Interviewer: What is the target, and where does the binder sit on it?

Designer: It is a bacterial enzyme, 6-carboxy-5,6,7,8-tetrahydropterin synthase. A 63-residue minibinder lays two helices across a site formed mainly by a target helix, its flanking loops and a nearby strand.

Interviewer: The target sequence is: MKTSITKICTFAAAHSLPGHQGKCRELHGHTYTLEVTVKGGVHSKGPAAGMVLDFADLERLMRRAVVDRLDHSHLNEVLDVVPTVEAIAGWAFARLTAQGLQVVRVRLWESPTSYAEVTA

The starting binder is: GGEHMSRREYRRILRGINAEFDEIEEEMRRRGLSKAPQRAVRRIRRAIKRQLLRAYRRSQRQQ

What kind of evidence is there?

Designer: The structures are computed and every outcome is inferred from them, with nothing measured. Each mutant is compared with the baseline, the best design up to that point.

Interviewer: What does Met28Val do?

Designer: Met28, in the binder's first helix, rests against target Ala98. The replacement is predicted to stabilize the complex and enters the baseline. Valine keeps that contact, although binder Arg31 loses a hydrogen bond to target Gln99. A compact, less flexible side chain may cover this spot at lower cost.

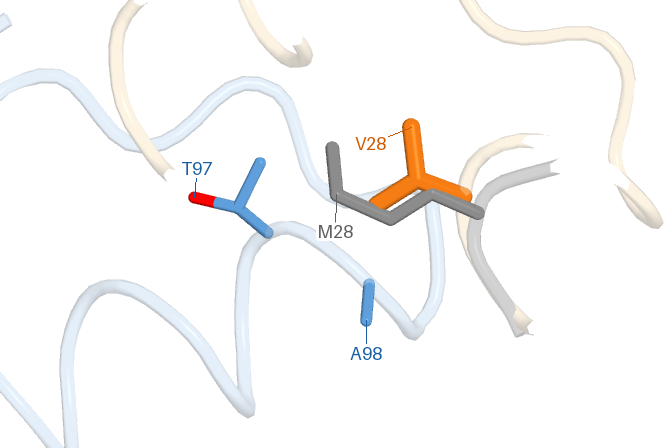
Met28Val beside target Thr97 and Ala98, with the old side chain gray, the new one orange and target residues blue. Only one of the repeated predictions is pictured each time, with dashes for its possible hydrogen bonds; the description keeps to bonds found in a majority of the models.

Interviewer: How about Ile48Asn together with Ser59Val?

Designer: In the second helix, Ile48 lies against target Val81 and Trp91, while Ser59 grazes target Gly19. The mutant ranks far lower. Asn48 touches target Ala87 instead, and Val59 finds no lasting partner. A polar amide in a hydrophobic patch is a plausible cause, but the two effects cannot be separated.

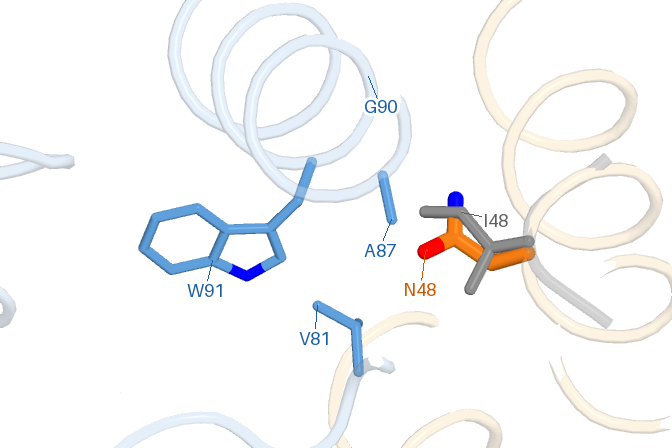
Ile48Asn among target Val81, Ala87, Gly90 and Trp91.

Interviewer: And Arg43Ala?

Designer: Arg43, also in the second helix, only brushes target Ala120. This mutant comes out far behind in the prediction. Alanine makes no consistent contact, and binder Arg31 regains its bond to target Gln99. These contacts do not explain so large a drop.

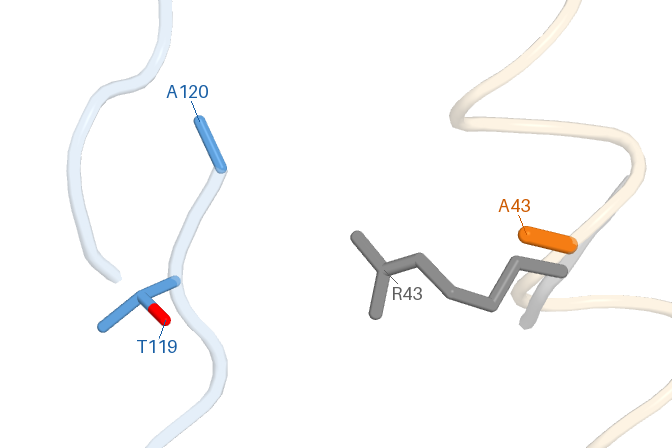
Arg43Ala near target Thr119 and Ala120.

Interviewer: What happens with Glu27Tyr?

Designer: Glu27 leans on target Ala98 from the first helix. Tyrosine is predicted to destabilize the complex greatly. The binder can no longer be placed reliably, so its new contacts are unknown. Perhaps the ring is too bulky here.

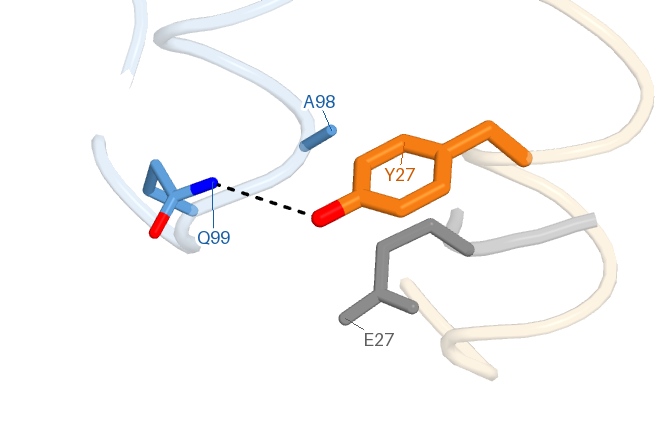
Glu27Tyr beside target Ala98 and Gln99.

Interviewer: What about adding a side chain with Gly16His?

Designer: Gly16, in the first helix, has only a faint contact with target Asp80. The mutant ranks lower. Histidine meets target Leu79 and Asp80 and hydrogen-bonds to the Leu79 backbone. Binder Glu3 gains contact with target Gly19, and binder Arg12 a salt bridge to Asp80, but binder Ile48 loses target Val81. The added contacts may come at the expense of central packing.

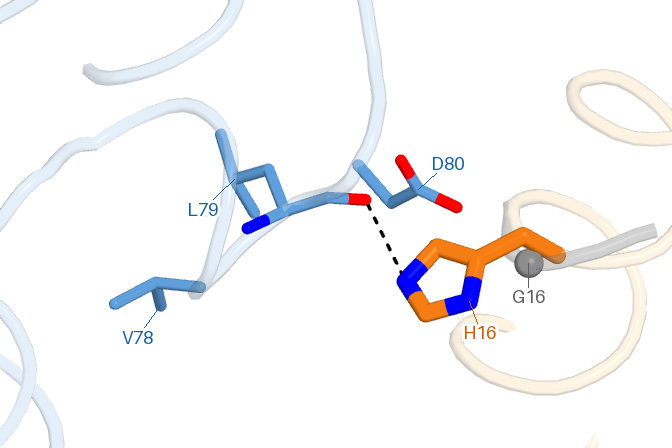
Gly16His alongside target Val78, Leu79 and Asp80.

Interviewer: How does Phe21Leu fare?

Designer: Phe21 sits against target Ala94 from the first helix. With leucine, the design ranks much lower, and no dependable binding arrangement emerges. Both side chains are hydrophobic, so the ring's size or shape probably matters.

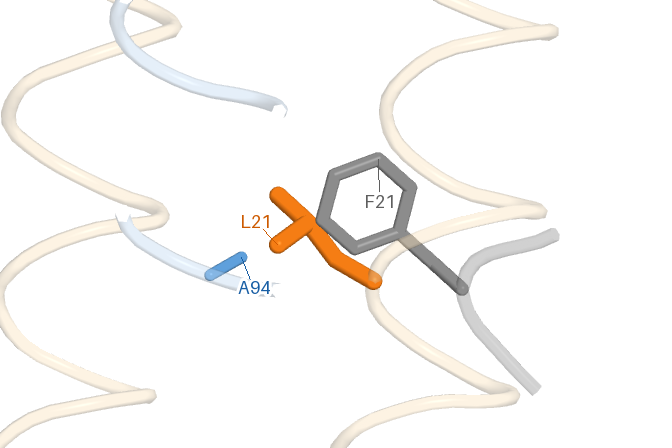
Phe21Leu next to target Ala94.

Interviewer: And Ile44Asn?

Designer: Ile44, in the second helix, covers target Gly90 and Phe93. The replacement is predicted to destabilize the complex severely, leaving the binder's position uncertain. Glycine leaves room on a helix surface, and isoleucine likely fills that space better than a polar amide can.

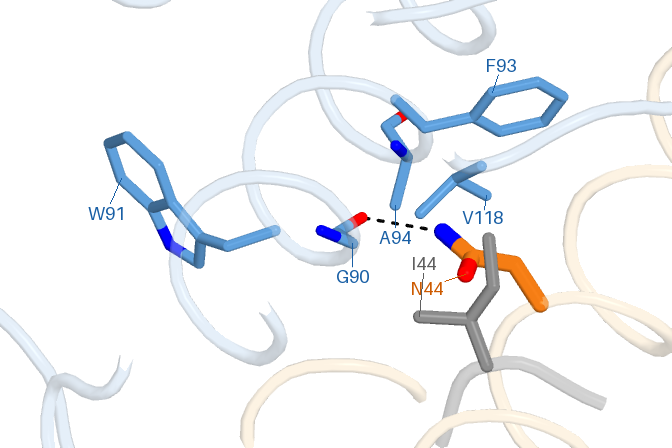
Ile44Asn with target Gly90, Trp91, Phe93, Ala94 and Val118.

Interviewer: What does reversing a charge with Glu3Arg do?

Designer: Glu3, in the binder's opening loop, skims target Pro18, Gly19 and Arg25. The mutant ranks about level with the baseline and is not kept. Arginine has no persistent contact, suggesting that this position contributes little.

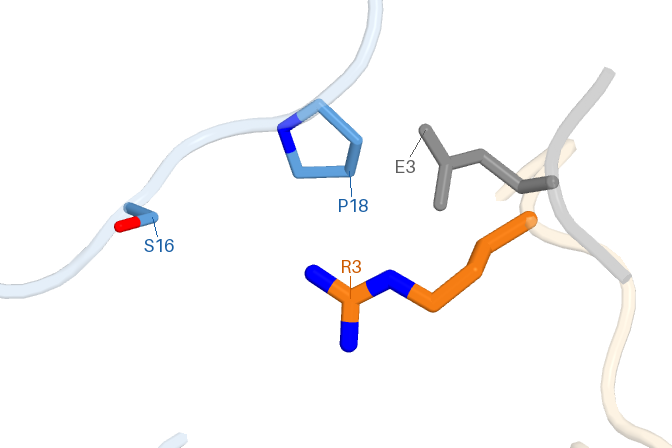
Glu3Arg near target Ser16 and Pro18, with the old binder laid onto the new pose.

Interviewer: And removing a charge with Glu20Gln?

Designer: Glu20, in the first helix, forms salt bridges with target Arg69 and Arg95, and both touches and hydrogen-bonds to target Trp91. Glutamine comes out behind in the prediction. Of those interactions it keeps only the hydrogen bond, while binder Glu3 gains a backbone hydrogen bond with target Gly19. The likely cost is that a neutral amide cannot balance the arginines' charge.

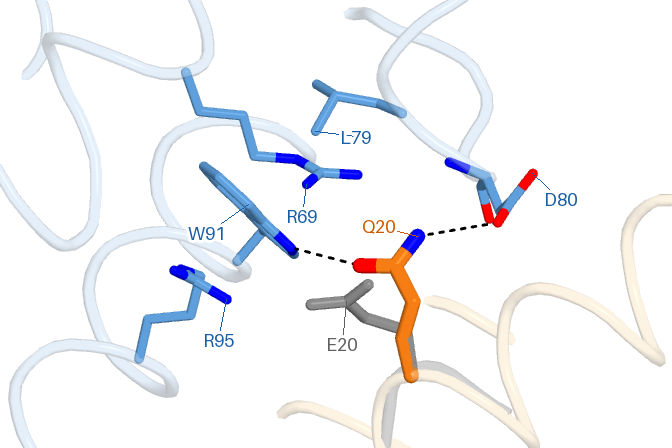
Glu20Gln among target Arg69, Asp80, Trp91 and Arg95.

Interviewer: What about Glu20Tyr at the same position?

Designer: It replaces that same partner of target Arg69, Arg95 and Trp91, and the mutant ranks far lower. The prediction settles on no trustworthy placement. Tyrosine may add crowding to the loss of charge, which would explain a larger penalty than glutamine's.

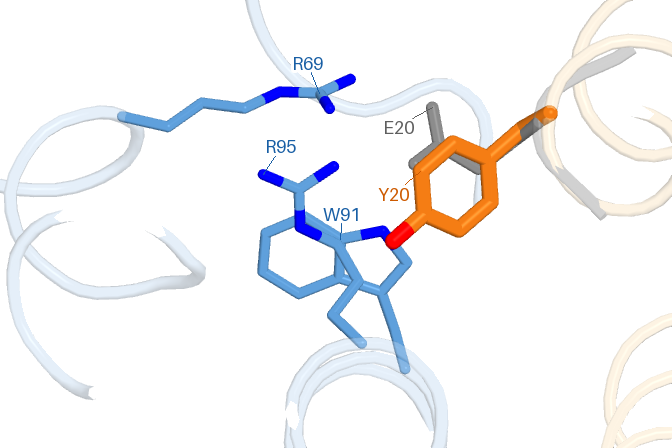
Glu20Tyr laid onto the earlier design's pose, with target Arg69, Trp91 and Arg95.

Interviewer: How do Ile24Val and Val28Ala do together?

Designer: In the first helix, Ile24 contacts target Ala94 and Arg95, and Val28 contacts target Ala98. The pair comes out far behind in the prediction. Both smaller residues keep their partners, and binder Arg31 recovers its bond to target Gln99. The packing may be looser, but the contacts show no clear cause, and neither replacement can be blamed alone.

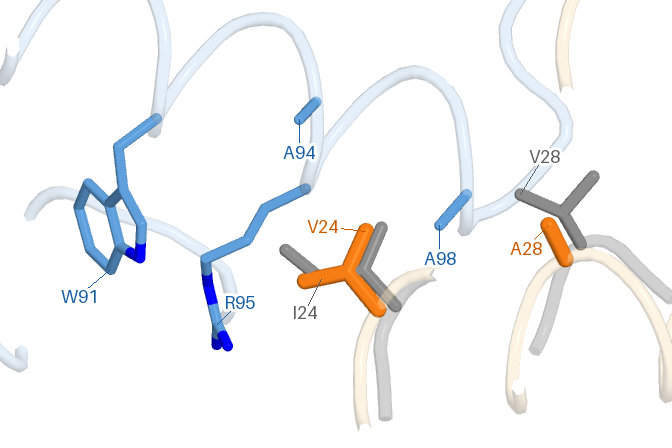
Ile24Val and Val28Ala with target Trp91, Ala94, Arg95 and Ala98.

Interviewer: What does Leu33Gln do?

Designer: Leu33, in the loop between the binder's helices, touches target Gly100. The mutant ranks higher and becomes the baseline, now carrying Val28 and Gln33. Glutamine holds no regular target contact here, so the interface offers no direct explanation. A polar residue may simply suit a loop near solvent.

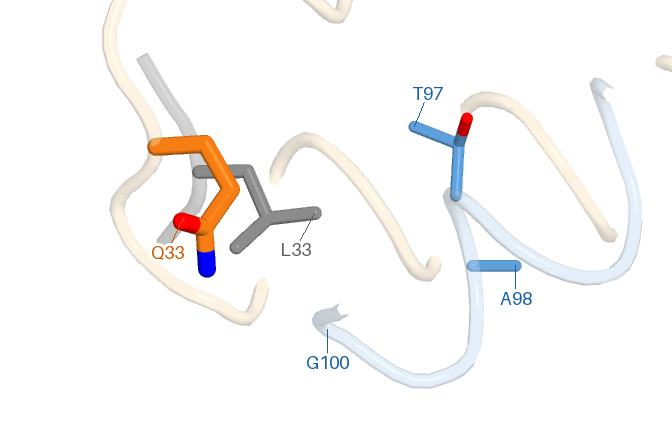
Leu33Gln near target Thr97, Ala98 and Gly100.

Interviewer: And Ala55Met?

Designer: Ala55, in the second helix, just reaches target Pro18 and Val82. Methionine is predicted to destabilize the complex substantially. It presses against Val82, but binder Ile17 loses target Asp80, binder Ile48 loses target Trp91, and binder Glu20 comes close to the like-charged Asp80. The longer side chain may wedge the binder out of position.

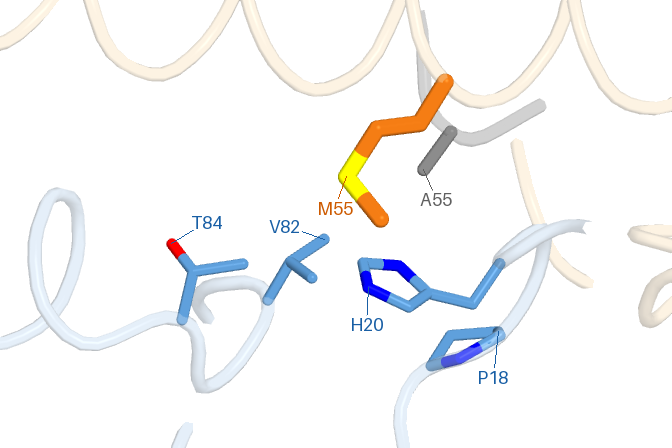
Ala55Met among target Pro18, His20, Val82 and Thr84.

Interviewer: What happens when Val28Leu is paired with Ile44Gly?

Designer: Binder Val28 now lies against target Thr97 and Ala98, and binder Ile44 against target Gly90, Phe93 and Val118. This mutant ranks far lower, with no reliable docking arrangement. Glycine removes the hydrophobic side chain and tends to weaken helices. That would fit the Ile44Asn result, though leucine could contribute too.

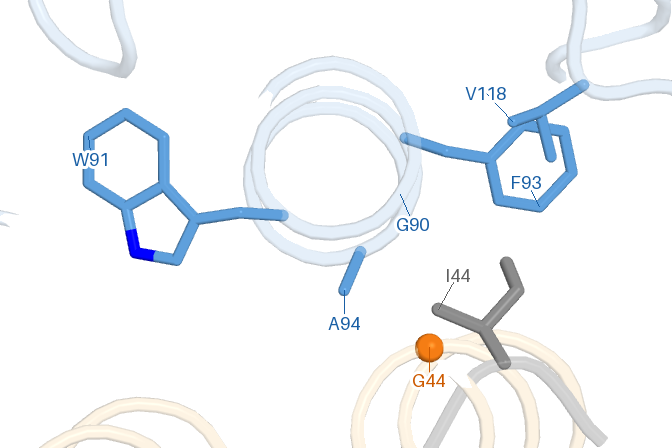
Ile44Gly with target Gly90, Trp91, Phe93, Ala94 and Val118.

Interviewer: How about Ile13Lys with Gly16Arg?

Designer: From the first helix, Ile13 rests on target Asp80 and Gly16 scarcely meets it. The pair comes out ahead in the prediction, and both join the baseline. Each new side chain contacts Asp80, with Arg16 forming a salt bridge. Binder Ile24 also gains target Ala98, and binder Glu3 trades target Arg25 for Pro18. Positive charge probably suits this acidic spot better than the mostly neutral histidine did, though neither replacement is tested alone.

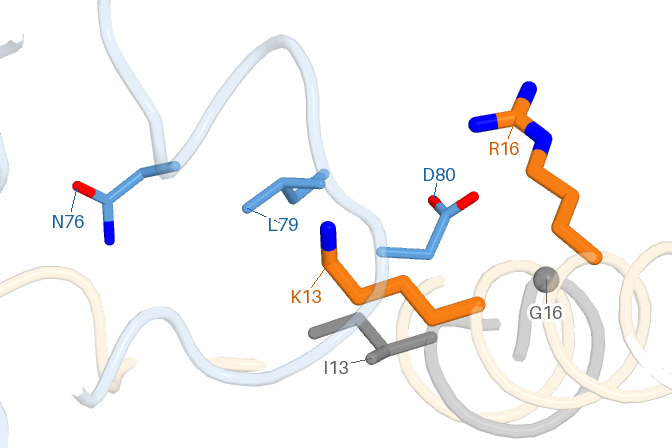
Ile13Lys and Gly16Arg near target Asn76, Leu79 and Asp80.

Interviewer: And Ala55Ser?

Designer: Binder Ala55 now lightly touches target Val82. The ranking is essentially unchanged, so alanine stays. Serine makes glancing contact with target Pro18 and Val82. Taken with methionine, this suggests that size matters more than polarity here.

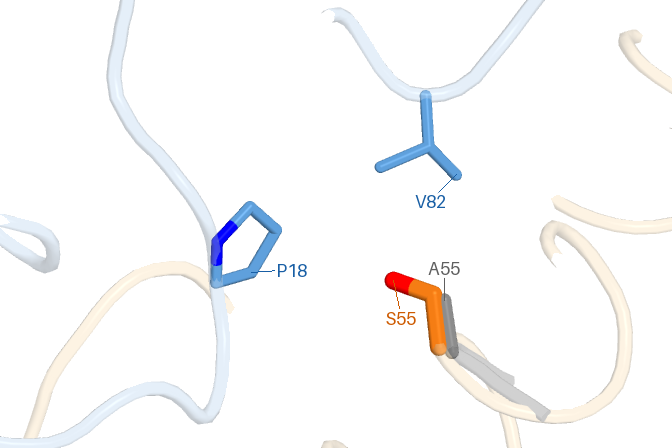
Ala55Ser beside target Pro18 and Val82.

Interviewer: Which design is best overall?

Designer: The one carrying Ile13Lys, Gly16Arg, Met28Val and Leu33Gln. It ranks far higher than the start, and its interface is predicted with confidence. In this model, binder Gln33 and Arg43 hydrogen-bond to the backbones of target Thr97 and Thr119 respectively, possible clues to their earlier results.

Its sequence is: GGEHMSRREYRRKLRRINAEFDEIEEEVRRRGQSKAPQRAVRRIRRAIKRQLLRAYRRSQRQQ

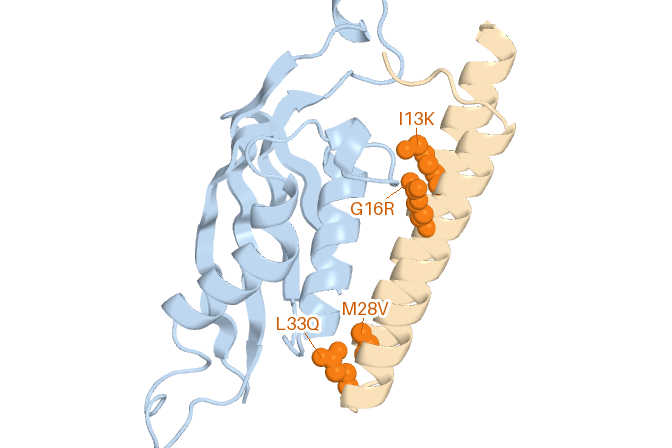
The whole final complex, with the target pale blue, the binder pale orange and side chains that differ from the start as orange spheres.

Interviewer: So what does this target want from a binder?

Designer: The predictions favor a closely fitted hydrophobic center. Binder Phe21, Ile24 and Val28 cover the target helix around Ala94 and Ala98. Binder Ile44 covers target Gly90, Phe93 and Val118, while binder Ile48 meets target Val81 and Trp91. Beside that center they favor complementary charges: glutamate at binder position 20 for target Arg69 and Arg95, and the basic pair at 13 and 16 for target Asp80. They also favor keeping binder Glu27, Gln33 and Arg43, with a small residue at 55.

The changes they disfavor are shrinking the central side chains below these sizes or making them polar, neutralizing position 20, and introducing histidine at 16, tyrosine at 20 or 27, or methionine at 55. The advice on binder positions 13, 24 and 48 is less certain, since each changes only alongside another replacement.